Engineer: The target is an acetyltransferase from Hyphomicrobiales: MTQTVQHDPSRHRFELAVDGETVFTEYRLTPGVITFLHTLTPPRLRGRGLAAIVVKAALDYARSEKLQVVPACWYVNEYIDTHPEFQDLRVQRAT

The starting antibody Fv, numbered sequentially along each chain, is: VH: EVQLVQSGAEVKKPGDSLKISCKGSGYTFKYQAIGWVRQKPGKGLEWMGIIISDFDFERYSPSSLGQVSISVDKSISTAYLQWSSLKASDTAMYYCARQEPDTEESNSGYALDYWGQGTLVTVSS VL: QSVLTQPPSVSAAPGQKVTISCSGSNSNIDDYYVSWYQQLPETAPKLLIYEDDKRPSGIPDRFSGSKSGTSATLGITGLQTGDEADYYCGTLDSSLDMTVFGTGTKVTVL

Computed backbone of the complex, before any changes:
Amino acid sequence: MTQTVQHDPSRHRFELAVDGETVFTEYRLTPGVITFLHTLTPPRLRGRGLAAIVVKAALDYARSEKLQVVPACWYVNEYIDTHPEFQDLRVQRAT
Amino acid sequence: EVQLVQSGAEVKKPGDSLKISCKGSGYTFKYQAIGWVRQKPGKGLEWMGIIISDFDFERYSPSSLGQVSISVDKSISTAYLQWSSLKASDTAMYYCARQEPDTEESNSGYALDYWGQGTLVTVSS
Amino acid sequence: QSVLTQPPSVSAAPGQKVTISCSGSNSNIDDYYVSWYQQLPETAPKLLIYEDDKRPSGIPDRFSGSKSGTSATLGITGLQTGDEADYYCGTLDSSLDMTVFGTGTKVTVL
Repeated sequence: MTQTVQHDPSRHRFELAVDGETVFTEYRLTPGVITFLHTLTPPRLRGRGLAAIVVKAALDYARSEKLQVVPACWYVNEYIDTHPEFQDLRVQRAT
Repeated sequence: EVQLVQSGAEVKKPGDSLKISCKGSGYTFKYQAIGWVRQKPGKGLEWMGIIISDFDFERYSPSSLGQVSISVDKSISTAYLQWSSLKASDTAMYYCARQEPDTEESNSGYALDYWGQGTLVTVSS
Repeated sequence: QSVLTQPPSVSAAPGQKVTISCSGSNSNIDDYYVSWYQQLPETAPKLLIYEDDKRPSGIPDRFSGSKSGTSATLGITGLQTGDEADYYCGTLDSSLDMTVFGTGTKVTVL
């Protein structure tokens, strides 16, 4: 079974196709910063940990590209909060 | 129990500044996303922008960018919409709404689940 | 041209069914959840449907939502005079990077 997250830079998203549907997280880039805007898991695919697989791949990419992360998506924000290995990626507030 | 209470109606002239408010209550103010929606007389709903206070994230529609400022004071759970110089074309009803994420497993994308009562802004010479 | 297009009006007798279409594209309805809002006369909009077909607590099951491809539909069965309102679809749009609303549909009960 191949559950490989694909990065589609032209659509600004990381995605995983399962059973004819797609789990994805979307982003926008600015210099040195990746901002995650939306994470969507189709209802039939919920409860299987698929969003976590997609978000992990996206955060691994952010680290490999030396990008700071703005988690403007609730799911990505909670993922970072609960996974210490990614907390250093989060962009810090001036205050 | 969730409420968004907006400031009262305003009558202004072109060139005036204005700041209107939207105070939230009755829920835990964490990861709050507040959107602003404009409705010109006799017209439909037009999304203006969103602020997500815990991420210092703001986003504006193309028609609102550079025309208004969206801000929040987290200490009093209040969002603001502000003009430095009003135009007659700014005459509209302005709504704030909570754009809340859905579930722990997915972010369903900011449905506007609770709305303020609206602030009527009238700009005339 | 509006990103999400709805018929300007629909009407039916009490007890009948109406449907309201919301026509979009692969940058919005095809990829993202659709919500529907009811705006009664002189009032703020209210969330009616979220996640394409889910009803918030307190919304009767005579309101239903569905989506096929780039089009979404709101159905209202058992039409009542209290259903006279403007109805808007809403979703995210990836090409504009924002929330967009449909053009609105006025429902009239004959």

Analyst: Every structure and binding outcome here is a model's prediction, not a measurement.

Engineer: The first candidate has heavy-chain F to L at position 55 and E to D at 104, with light-chain D to S at 31. How does it fare?

Analyst: It is a poorer predicted binder, so the starting design remains the running best. Originally, F55 in CDR-H2 rests against target P71, A72 and N77, E104 grazes Y75, and D31 in CDR-L1 forms salt bridges with R11 and R13. Losing aromatic surface or charge could matter, but the candidate has no reliable pose to check.

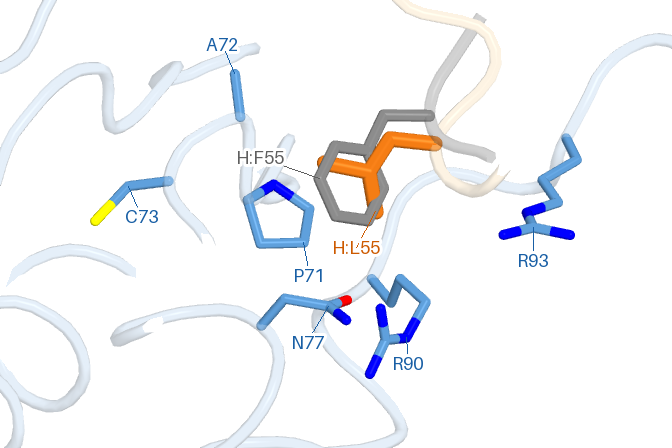
Heavy-chain F to L at position 55 near target P71, A72 and N77, with the old side chain gray, the new one orange and target residues blue. Throughout, dashed lines are the polar contacts of just the one model drawn; only those that persist from model to model count as bonds in the text.

Engineer: What about heavy-chain E to G at 105, with light-chain D to E at 31 and D to Y at 97?

Analyst: Predicted affinity is far lower, and the pose is again uncertain. Position 31 keeps its charge, but glycine removes the side chain that hydrogen-bonds to target G47's backbone, and tyrosine cannot replace D97's salt bridge to R28.

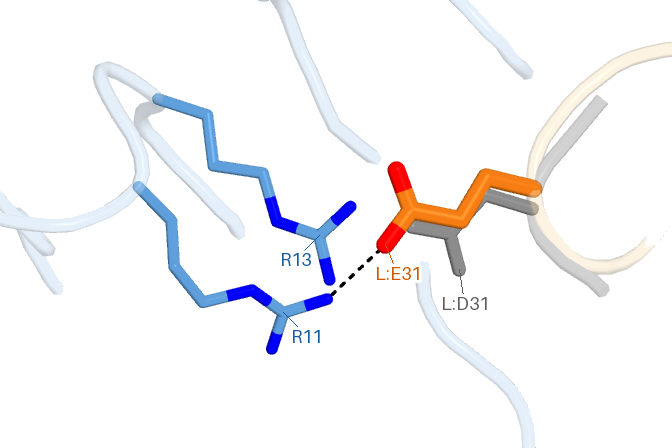
Light-chain D to E at position 31 beside target R11 and R13.

Engineer: And heavy-chain T to S at 103 and S to G at 106, with light-chain L to W at 92?

Analyst: This ranks higher and becomes the running best. In CDR-L3, W92 keeps leucine's packing against target H38 and adds a hydrogen bond, which leucine's side chain cannot make. In CDR-H3, position 103 loses a faint touch on W74, while 106 shifts from brushing R46 to brushing T39, L40, T41 and Y75. Tryptophan is a plausible contributor, though it isn't isolated.

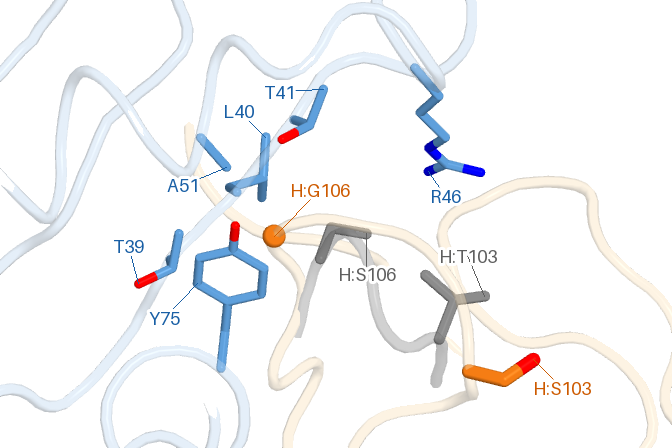
Heavy-chain S to G at position 106 and T to S at 103, with target T39, L40, T41 and R46.

Engineer: What does heavy-chain E to N at 105 do alone?

Analyst: The ranking hardly moves, so E105 stays. Its hydrogen bonds to target T41 and G47 disappear, and asparagine finds no steady partner, suggesting those bonds are dispensable.

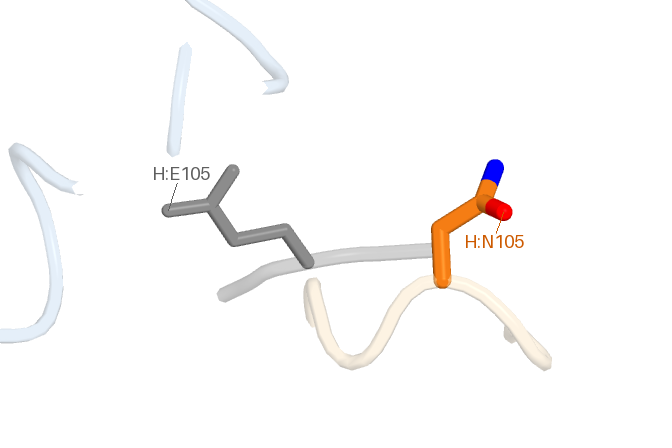
Heavy-chain E to N at position 105, with the old binder laid onto the new pose and no target residue close enough to draw.

Engineer: Next come heavy-chain A to V at 33, F to Y at 55 and D to S at 102.

Analyst: Together they are computed to be favorable, and all carry forward. Where F55 touched target P71 and N77, Y55 packs against P71, R90, V91 and R93 and hydrogen-bonds to N77, R90 and R93. A hydroxyl-bearing ring seems suited to this partly polar patch. S102 gains contact with W74, while position 33 stays off the target. Heavy-chain Y31 and D54 also gain bonds to the backbone of target P71 and A94, respectively.

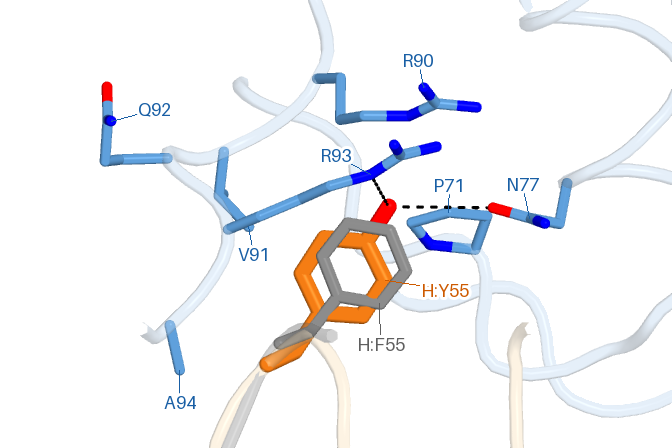
Heavy-chain F to Y at position 55 among target P71, N77, R90 and R93.

Engineer: Suppose we take heavy-chain Y to R at 55 and E to S at 105, plus light-chain W to T at 92.

Analyst: That is expected to hurt badly, so the running best stands. No dependable pose emerges. Arginine might be repelled by target R90 and R93, and threonine lacks the ring that lay against H38.

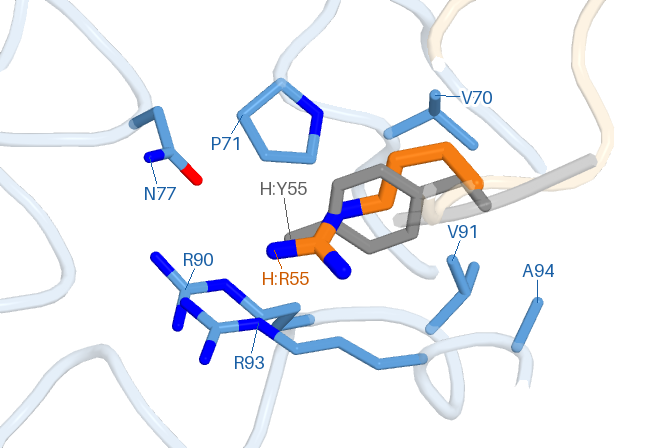
Heavy-chain Y to R at position 55, with the variant laid onto the earlier pose near target P71, R90 and R93.

Engineer: How about heavy-chain Y to H at both 31 and 110, with light-chain Y to K at 33?

Analyst: It ranks far lower. Heavy-chain H31, in CDR-H1, still touches target W74 and N77 but loses tyrosine's bonds to the P71 and C73 backbone. H110 adds a hydrogen bond to H38. Light-chain K33 gives up packing on L40 and bonds to T41 and R46, and puts a positive charge beside that arginine, probably an unwelcome pairing.

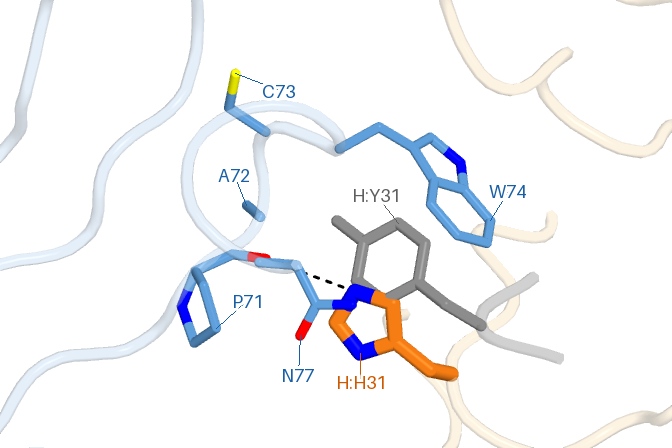
Heavy-chain Y to H at position 31 near target P71, C73, W74 and N77.

Engineer: And heavy-chain Y to Q at 55, S to R at 108 and Y to T at 110?

Analyst: This is a much poorer predicted binder. Q55 touches only target P71 and R90, without tyrosine's hydrogen bonds. R108 loses serine's contact with H38 and backbone bond with T39, perhaps because it is too bulky, and T110 only skims H38. The losses span both loops, so blame can't be assigned.

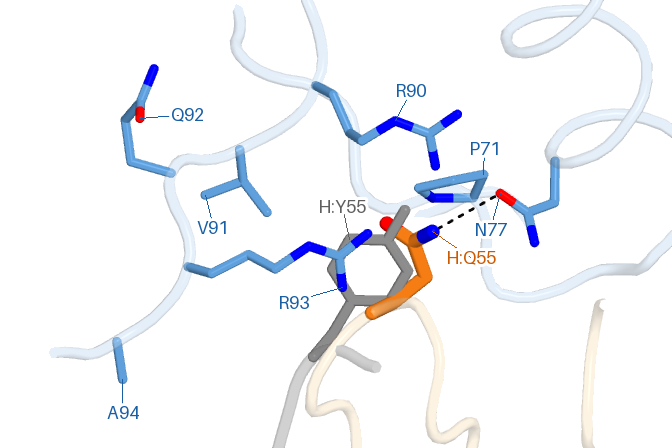
Heavy-chain Y to Q at position 55 near target P71, N77 and R90.

Engineer: What about just heavy-chain D to E at 54?

Analyst: Predicted affinity is about the same, and D54 stays. The longer acid packs against target R93 and forms a salt bridge, but the backbone bond with A94 goes, as does heavy-chain Y55's bond to R93. The gains and losses may cancel.

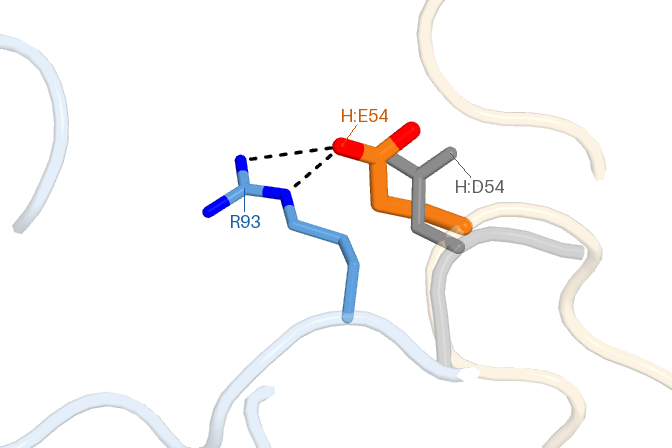
Heavy-chain D to E at position 54 beside target R93.

Engineer: And heavy-chain F to S at 29?

Analyst: It is a better predicted binder and the new running best. Neither residue at this CDR-H1 position steadily touches the target, and heavy-chain Y55 and F57 lose a bond to R93 and packing on L37, respectively. The contacts don't explain the gain.

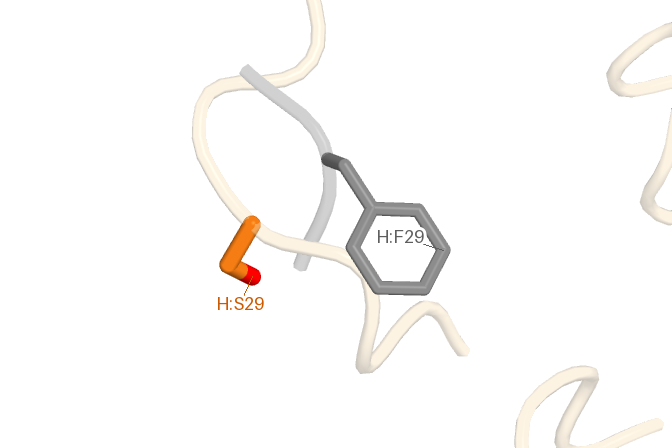
Heavy-chain F to S at position 29, with the old binder laid onto the new pose and no target residue within drawing range.

Engineer: Now take heavy-chain Y to Q at 31 and Y to P at 55, with light-chain D to V at 31.

Analyst: The set is computed to be unfavorable and is dropped. Heavy-chain Q31 keeps contact with target P71 and N77 but loses C73 and W74. P55 touches only P71, and neighboring D54 lets go of R93 and A94. Light-chain V31 trades the salt bridges to R11 and R13 for packing on F24, possibly a poor exchange.

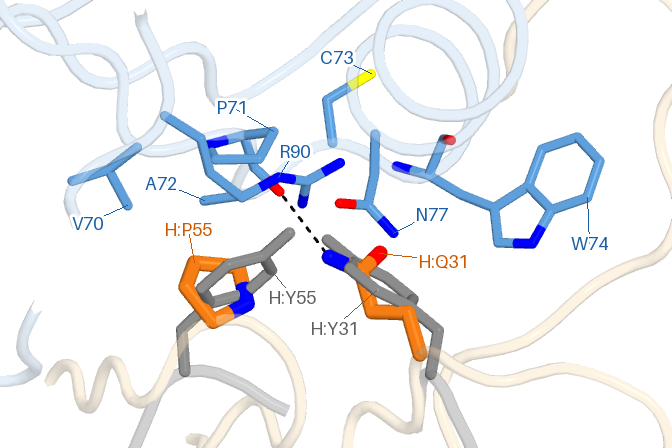
Heavy-chain Y to P at position 55 and Y to Q at 31, near target P71, C73, W74 and N77.

Engineer: What does heavy-chain Y to I at 55 do by itself?

Analyst: It ranks about level, so Y55 remains. Isoleucine keeps only the packing on target P71, giving up R90, V91, R93 and the bond to N77. Tyrosine's wider network therefore looks optional, which cautions against blaming position 55 for the earlier combined losses.

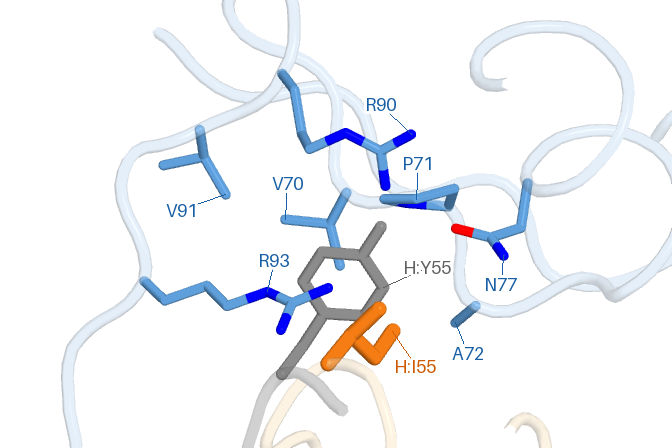
Heavy-chain Y to I at position 55 near target P71, R90 and R93.

Engineer: Consider heavy-chain Y to H at 31 and Y to D at 55, with light-chain Y to F at 32.

Analyst: Predicted affinity is much lower, with no trustworthy pose. Histidine may again miss the target backbone at P71 and C73, aspartate puts charge by nonpolar P71, and phenylalanine lacks the hydroxyl light-chain Y32 offers E26. Any could contribute.

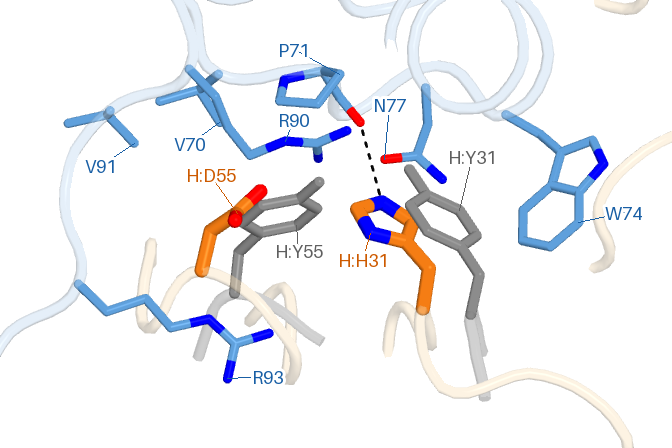
Heavy-chain Y to D at position 55 and Y to H at 31, with target P71, W74 and N77.

Engineer: What about heavy-chain D to E at 54, G to Q at 109 and Y to R at 110?

Analyst: These are expected to help, and they join the running best. E54 keeps the contacts aspartate has by now with target R93 and A94. Q109 packs against H38 and L40, where glycine had no steady contact. R110 leaves H38 for W74, whose ring can suit a positive side chain. Heavy-chain G106 and S108 gain bonds to T41 and T39 as E105 and N107 lose theirs. Since E54 alone was neutral earlier, the CDR-H3 pair is the likelier source.

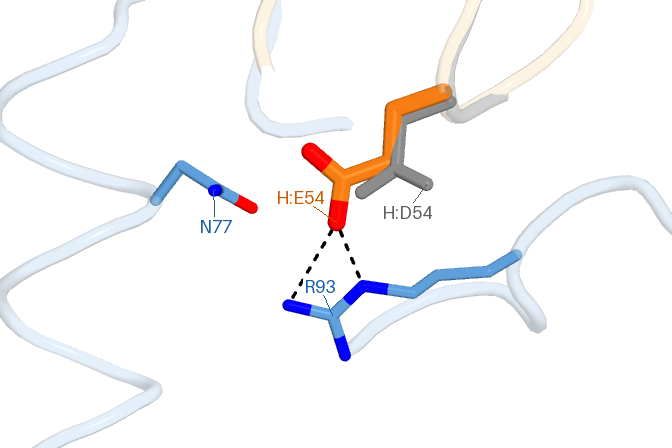
Heavy-chain D to E at position 54 near target N77 and R93.

Engineer: And heavy-chain Y to W at 55, with light-chain Y to F at 33 and S to H at 94?

Analyst: The ranking is essentially unchanged, so none is kept. W55 covers a similar patch, bonding to target P71's backbone instead of N77. F33 keeps L40 and adds P43 but loses the bonds to T41 and R46. H94, where serine barely reached the target, contacts R11, H12 and E26. These may offset each other.

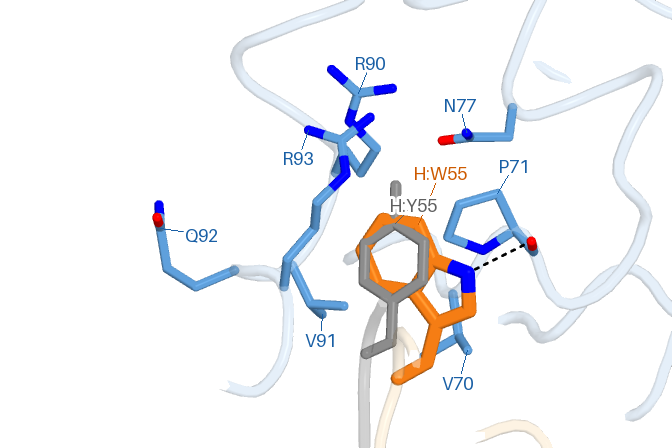
Heavy-chain Y to W at position 55 among target V70, P71, R90 and R93.

Engineer: How do heavy-chain Y to I at 31 and N to Y at 107 fare with light-chain D to Q at 31?

Analyst: They are computed to be strongly unfavorable. Heavy-chain I31 retains only target N77, losing W74 and the backbone bonds. Y107 leaves R46 and merely brushes T39 and Y75. Light-chain Q31 still hydrogen-bonds to R11 and R13, but a neutral amide cannot form salt bridges.

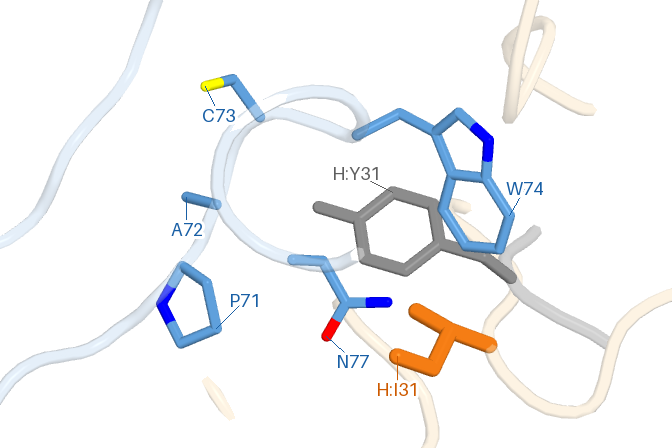
Heavy-chain Y to I at position 31 near target P71, W74 and N77.

Engineer: What about heavy-chain E to Y at 54, with light-chain W to S at 92 and S to Y at 94?

Analyst: This candidate ranks far below the running best. Y54 loses target R93 and A94, S92 loses H38, and heavy-chain Y31 loses its bonds to P71 and C73. Y94 packs against and bonds to R11, apparently too little compensation.

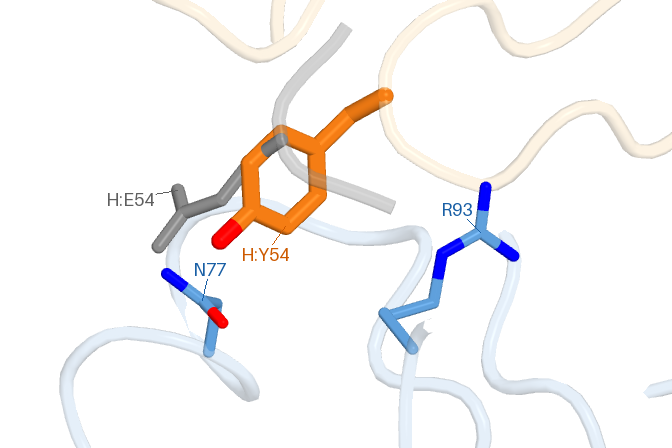
Heavy-chain E to Y at position 54 near target N77 and R93.

Engineer: And light-chain Y to Q at 32 alone?

Analyst: Predicted affinity falls sharply. Glutamine keeps a hydrogen bond to target E26 and adds one to H38, but loses the ring's packing against F24 and E26. Contacts shift elsewhere too, including heavy-chain Q109 leaving L40. Extra hydrogen bonds seem unable to replace aromatic packing here.

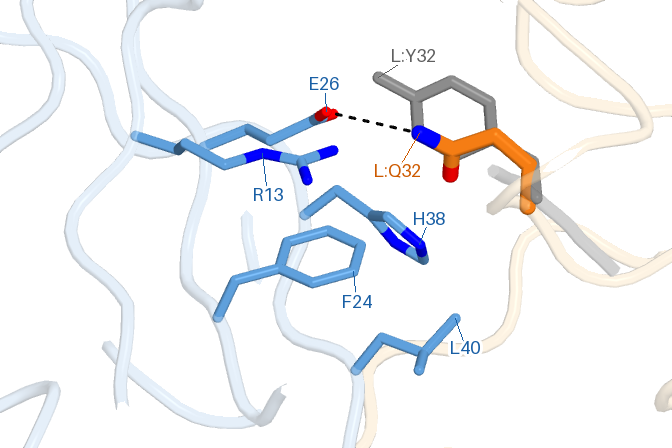
Light-chain Y to Q at position 32 among target F24, E26 and H38.

Engineer: Which design is best overall?

Analyst: The one that gained heavy-chain E54, Q109 and R110. It also carries heavy-chain S29, V33, Y55, S102, S103 and G106, and light-chain W92. It is a far better predicted binder than the start, with a confidently modelled interface: VH: EVQLVQSGAEVKKPGDSLKISCKGSGYTSKYQVIGWVRQKPGKGLEWMGIIISEYDFERYSPSSLGQVSISVDKSISTAYLQWSSLKASDTAMYYCARQEPSSEEGNSQRALDYWGQGTLVTVSS VL: QSVLTQPPSVSAAPGQKVTISCSGSNSNIDDYYVSWYQQLPETAPKLLIYEDDKRPSGIPDRFSGSKSGTSATLGITGLQTGDEADYYCGTWDSSLDMTVFGTGTKVTVL

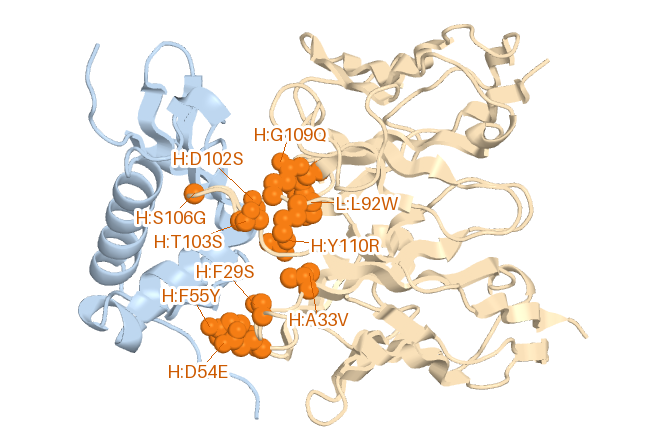
The final complex, with the target pale blue, the binder pale orange and side chains that differ from the start as orange spheres.

Engineer: So what does this target want from a binder?

Analyst: The predictions favor aromatic packing supported by acids facing the target's arginines. The clearest case is light-chain Y32 against target F24 and E26. Combined mutations also point to heavy-chain Y31, which reaches W74 and the P71 and C73 backbone, and light-chain W92 against H38. The best design pairs light-chain D31 with R11 and R13, light-chain D97 with R28, light-chain E51 with R46, and heavy-chain E54 with R93.

In heavy-chain CDR-H3, the favored arrangement has small residues at 106 and 108 along the target's T39 to T41 backbone, Q109 against H38 and L40, and R110 against W74. Heavy-chain 55 accepts tyrosine or isoleucine against P71, 105 tolerates losing its charge, and serine outranks phenylalanine at 29 for unclear reasons.

The predictions argue against trading light-chain Y32's ring for an amide. Less certainly, they disfavor replacing heavy-chain Y31, shrinking light-chain W92, removing the acids that form salt bridges, or adding positive charge beside target R46, R90 and R93.